Minibinder variants against lichenan-specific phosphotransferase enzyme IIB component

The target is the lichenan-specific phosphotransferase enzyme IIB component.

Target sequence: MKRIVLACAAGMSTSMVVTRMEKEAAARGLAFQIYAIPEQNLREELQNYGNEVVVVLLGPQVRFKLEENRKLTDSYQLPIAVIDTVAYGTLNGAKVLDQALALIH

Starting binder sequence: DPEGEALLEEALERFYEEMRREGRDVDPAGARRLLRRAIRNIREVAREKGRSSRPSIMAMFDDQLDVFIMAYDELQAQ

A model of the two together, with the target as the first chain:
């Protein structure tokens, strides 16, 4: 199953965004494993599951890590972007899912 | 919806307090528009997770306060 990985700061907000994205994907009939990890765990996650990952999204609180993590995701030929701050803060799971899907193209 | 408005007013008070602590002015209409969307969605998630008490909703809001400030700044720059 294809994986959408959110690499974020720790906190309750990340699980809430994932819940809203899962609800939206289910409503659209899309089959993705959507989940979050601490940003610092991304290297290990890609070592373990990089062949199943299709996109990485960074939480806005760790946006300063984008270029560092881009070097990593480039070596796996994976797209990466920072989650839209307003969508993340307002828990707009549909918008975040759209952002992820647009990158997978 | 009196309960949702009460939550929004409490959220606004916390947002203003943090902005004041940082020495920053706030556009009241802009902050209200942002936080109304946030509170509506937090309440929905809280209901789905069975944690709809006011303290639980406000804890979720507080956990996101730095993100709301970032979102507010981005919206003001537009």
């Amino acid at each position: 199953m294809k994986r959408i990985v959110l690499a974020c700061a720790a906190g309750m907000s990340t699980s809430m965004v994932v819940t809203r994205m899962e609800k939206e994907a289910a409503a659209r009939g899309l089959a993705f494993q959507i989940y979050a990890i601490p940003e610092q765990n991304l290297r290990e996650e890609l070592q373990n599951y990089g062949n199943e990952v299709v996109v990485v999204l960074l939480g806005p609180q760790v946006r300063f890590k984008l270029e560092e993590n881009r070097k990593l995701t480039d070596s796996y030929q994976l797209p990466i972007a920072v989650i839209d701050t307003v969508a993340y803060g307002t828990l707009n799971g549909a918008k975040v899912l759209d952002q992820a899907l647009a990158l997978i193209h | 919806d009196p309960e949702g408005e009460a939550l929004l007013e409490e959220a606004l008070e916390r947002f203003y307090e943090e902005m004041r602590r940082e020495g920053r002015d706030v556009d009241p209409a802009g902050a209200r528009r942002l936080l109304r969307r946030a509170i509506r969605n937090i309440r929905e998630v809280a209901r789905e997770k069975g944690r709809s008490s006011r303290p639980s909703i406000m804890a979720m809001f507080d956990d996101q306060l730095d993100v709301f400030i970032m979102a507010y700044d981005e919206l003001q720059a537009q």

All structures and binding outcomes here are computed predictions, and none has been measured.

The first step is E44Q/M70H. Binder E44, in helix 2, forms salt bridges with target R20 and K23, while M70, in helix 3, rests against target P60 and Q61. The modelled interface deteriorates sharply. No reliable bound structure emerges, so the new contacts are unknown. Losing the negative charge may matter, but the two changes cannot be separated.

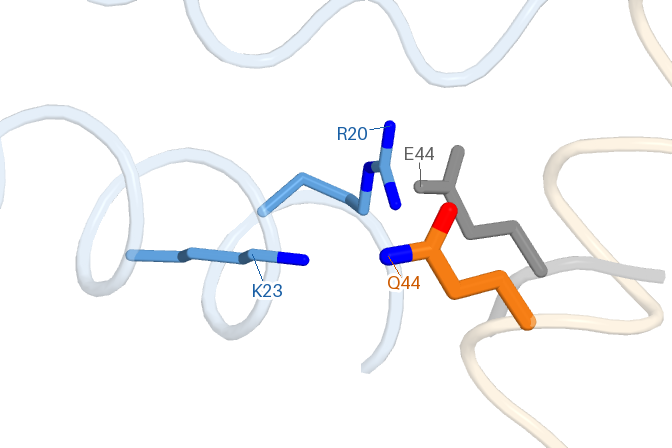
E44Q beside target R20 and K23, with the old side chain gray, the new one orange and target residues blue. Each close-up shows one of several predicted models, with close polar atoms joined by dashes; the text counts only contacts that most of the models share.

Step 2, again from the starting binder, is I42V, at a helix 2 residue that only grazes target L91. This change is predicted to diminish binding. Valine also grazes L91, but binder A38 loses contact with target T90, and E44 its salt bridge to target K23. The shorter side chain may alter how the helix sits.

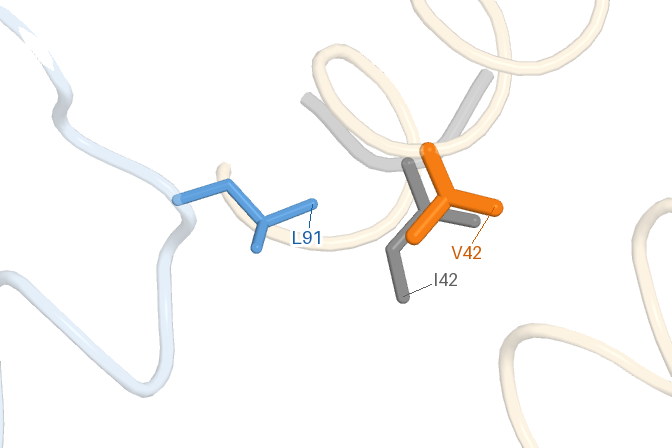
I42V near target L91.

In step 3, E74D shortens a helix 3 residue that pairs with target R63 and both hydrogen-bonds to and lies against target T85. Predicted binding is essentially unchanged. Aspartate gives up the packing but keeps both polar interactions, which may be what counts here. The working design keeps E74.

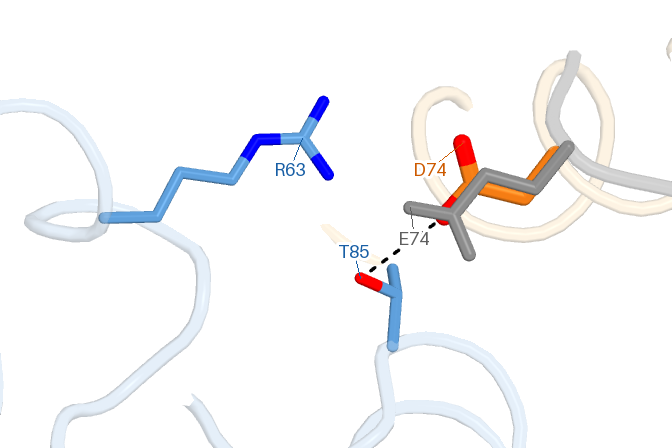
E74D with target R63 and T85.

Step 4 is N41E/M70R. Binder N41, in helix 2, touches target T90 and hydrogen-bonds to its backbone, and M70 contacts target P60 and Q61. The pair is disfavored by the calculation. E41 gains a salt bridge to target R20 but loses the backbone bond, while R70 brings a positive charge close to target R63. Either could be responsible.

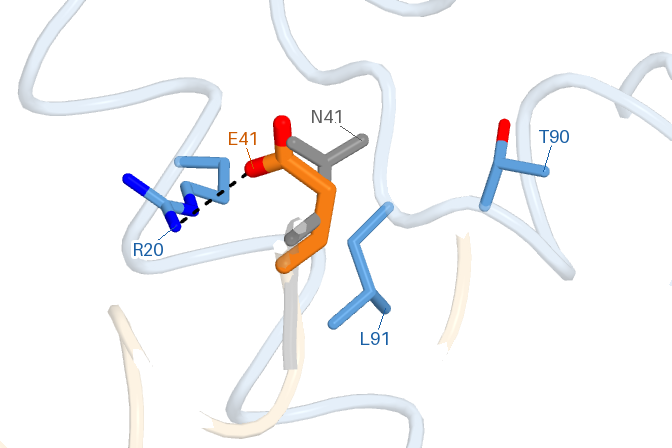
N41E with target R20, T90 and L91.

Step 5 tries N41F alone, replacing the amide that bonds to the backbone of target T90. The variant is predicted to bind more weakly. The ring lies against target T90 and N92 but cannot supply that hydrogen bond, a likely source of the loss. Binder A38 also leaves target T90, and E44 loses its salt bridge to target K23.

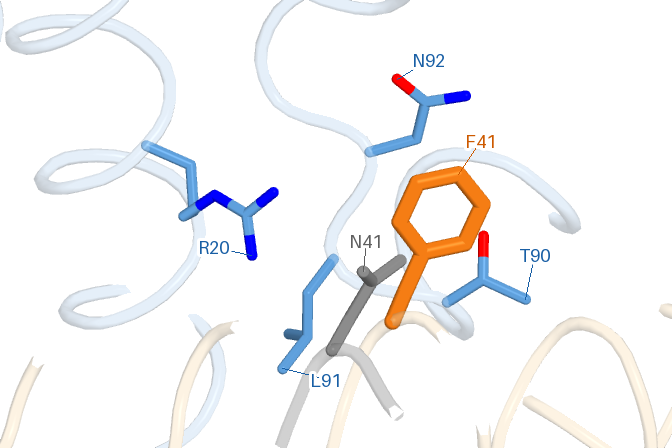
N41F among target R20, T90, L91 and N92.

Step 6 makes A59E/D63A in helix 3. A59 brushes target M12, while D63 touches M12 and hydrogen-bonds to the target backbone at M12 and S13. The modelled interface improves greatly, and both changes enter the working design. E59 and A63 each sit against target M12, and binder N41 adds contacts with target R20 and L91. Removing a carboxylate from beside a hydrophobic methionine may outweigh the lost hydrogen bonds, or the longer E59 may cover it better. Neither change is tested alone.

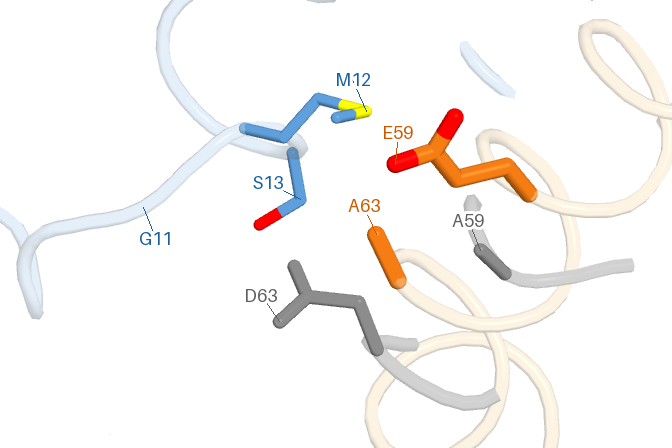
A59E/D63A with target G11, M12 and S13.

Step 7, M60I, changes a helix 3 residue that spans target M12 and M16. The calculation disfavors it. Isoleucine reaches only M16, and binder I42 and Q64 lose contact with target L91. A long, flexible side chain probably fits the two target methionines better than a branched one.

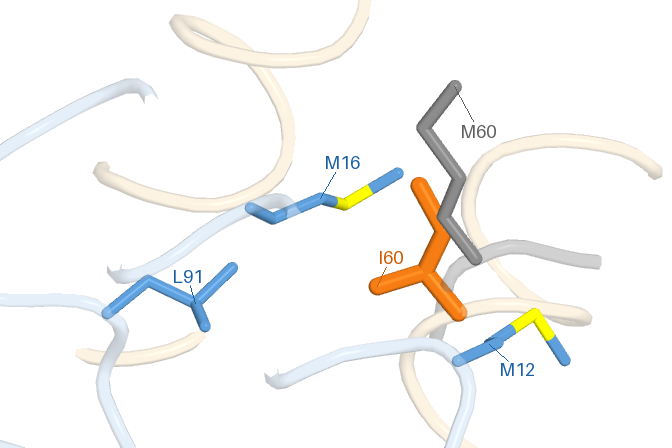
M60I with target M12, M16 and L91.

Step 8 is V45H, where the helix 2 valine lies against target M16 and R20. The change is predicted to boost binding and is carried forward. Histidine keeps both contacts, extends to target T19 and L91, and hydrogen-bonds to R20. Binder E44, E48 and E74 also gain salt bridges to target K23, R20 and R63, respectively. A larger, polar ring plausibly suits this partly hydrophobic, partly charged surface.

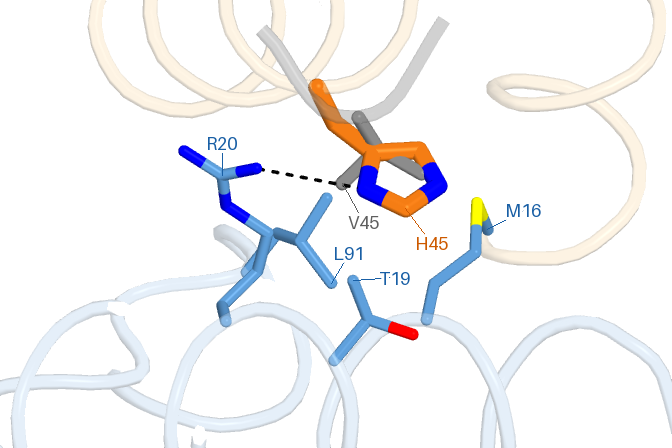
V45H with target M16, T19, R20 and L91.

In step 9, A63L enlarges the binder alanine that rests on target M12. The modelled interface is about as good as before, and A63 stays. Leucine touches target M12 and M16, but binder E59 loses M12 and V67 loses target Q61, so gains and losses may cancel.

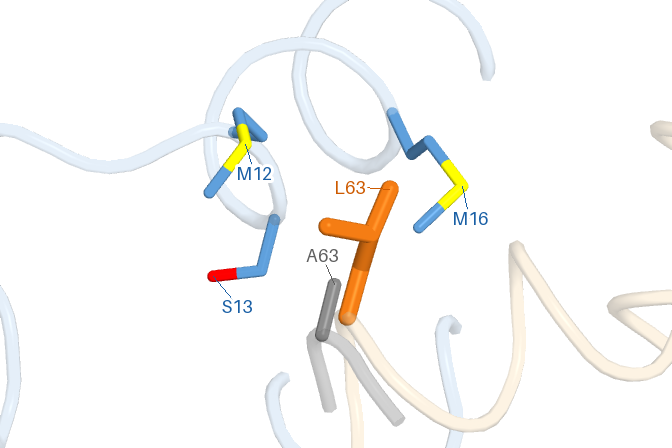
A63L with target M12, S13 and M16.

Step 10 is M70L, at a methionine that contacts target P60 in the working design. The calculation shows no clear preference, so M70 remains. Leucine leans on target R63 instead, and binder E74 loses its salt bridge to that arginine. Methionine itself does not appear essential here.

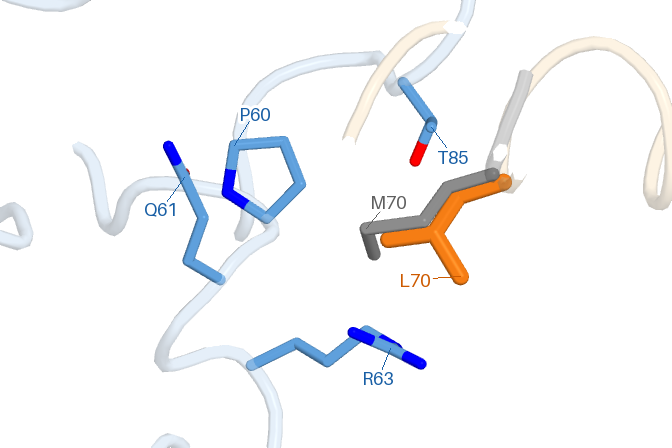
M70L with target P60, Q61, R63 and T85.

Step 11 makes A38P/N41D in helix 2. A38 touches target T90, while N41 bonds to the T90 backbone and contacts target L91. This variant is predicted to bind far more weakly. P38 still touches T90, but D41 contacts target R20 instead, and the bond to the T90 backbone disappears. Proline may also distort the helix, though the share of each change is unknown.

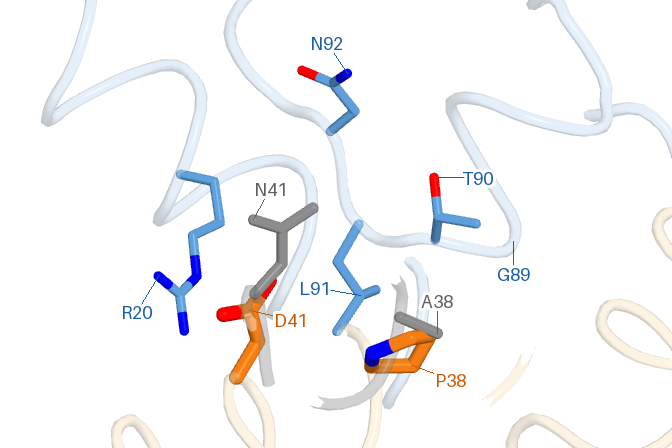
A38P/N41D with target R20, G89, T90, L91 and N92.

Step 12, F68L, replaces a helix 3 ring that makes only marginal contact with target G89. It is strongly favored by the calculation and joins the working design. Leucine settles against G89, binder I42 and Q64 gain contact with target L91, and M60 with target M12. Binder H45 loses its bond to target R20 and its contact with L91, and L34 draws away from target T90. Glycine leaves the target backbone exposed, and the smaller leucine may let the binder fit against it more closely.

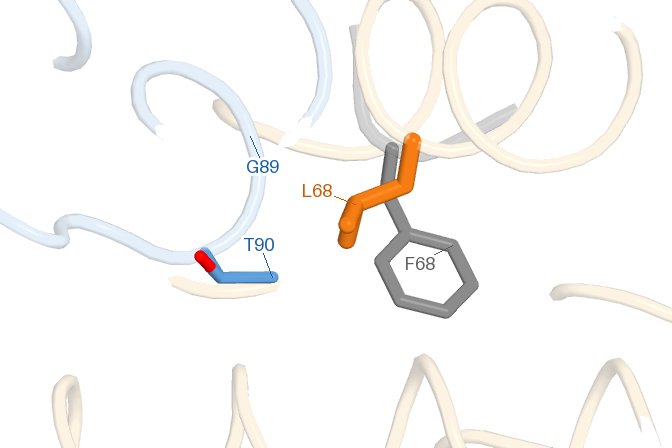
F68L beside target G89 and T90.

Step 13 is M60D/A71S, both in helix 3. M60 contacts target M12 and M16, and A71 sits against target T85 and V86. The modelled interface deteriorates. S71 keeps its contacts and adds a hydrogen bond to the T85 backbone, while D60 touches only M16 and binder E59 also loses M12. A charge beside the target methionines is a plausible cause, but the effect of the serine is not isolated.

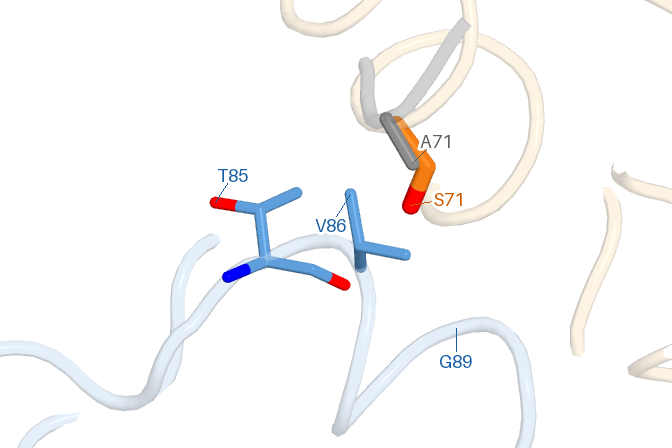
A71S with target T85, V86 and G89.

In step 14, L34Y changes a helix 2 residue at the fringe of target V86 and T90. Weaker binding is predicted. Tyrosine only skims T90, while binder R37 loses contact with T90 and V67 with target P60. The sparse contacts at position 34 do not explain the result.

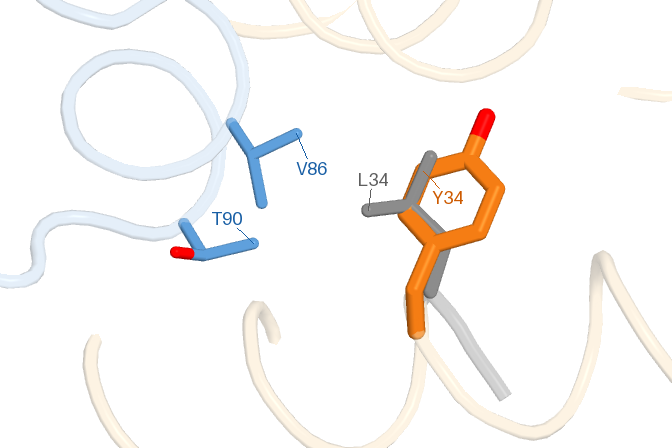
L34Y near target V86 and T90.

Step 15 is G30A, at a helix 2 position with no lasting target contact. Predicted binding holds level, and G30 is retained. Alanine makes no consistent contact either, which probably explains the indifference.

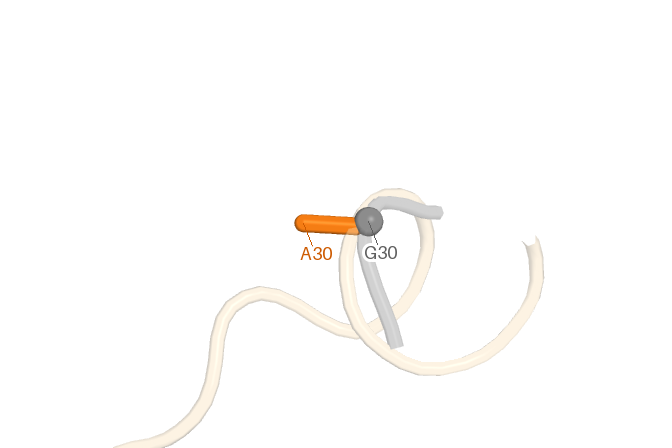
G30A, with no target residue close enough to be drawn.

Step 16 is Q64Y in helix 3. The glutamine lies against target S13, M16 and L91 and hydrogen-bonds to the target backbone at Y88 and G89. The change is predicted to diminish binding. Tyrosine spreads onto target V17, Y88 and G89 and bonds to the S13 backbone, but loses both original hydrogen bonds. The broader contact apparently does not make up for them.

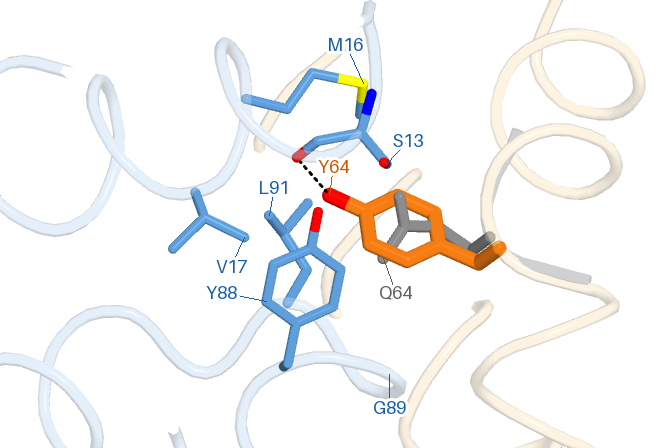
Q64Y with target S13, M16, V17, Y88, G89 and L91.

The best design in the series carries V45H/A59E/D63A/F68L. Its interface is modelled with confidence, and the calculation strongly favors it over the starting binder.

Final binder sequence: DPEGEALLEEALERFYEEMRREGRDVDPAGARRLLRRAIRNIREHAREKGRSSRPSIMEMFDAQLDVLIMAYDELQAQ

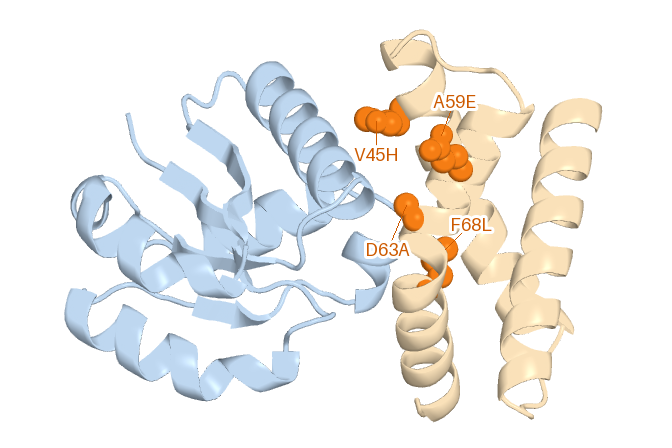
The final complex, with the target pale blue, the binder pale orange and the side chains of V45H/A59E/D63A/F68L as orange spheres.

The predictions favor a binder that covers target M12 and M16 with nonpolar surface: a flexible methionine at binder position 60 and alanine or leucine at 63, with E59 alongside. They prefer leucine to phenylalanine at 68, against target G89, histidine to valine at 45, against target M16, T19 and R20, and isoleucine to valine at 42, beside target L91. The amides of binder N41 and Q64 appear to anchor the target backbone from Y88 to T90, while binder V67, M70, A71 and L75 pack around target P60, Q61, T85 and V86. Acidic binder residues meet the target's positive charges, with E44 and E48 facing R20 and K23, and glutamate or aspartate at 74 facing R63.

The calculation disfavors the aromatic replacements tried at binder positions 34, 41 and 64, as well as isoleucine at 60. On the less certain evidence of paired changes, it also argues against proline at 38, an acid at 41 or 60, loss of the charge at 44, and arginine or histidine at 70.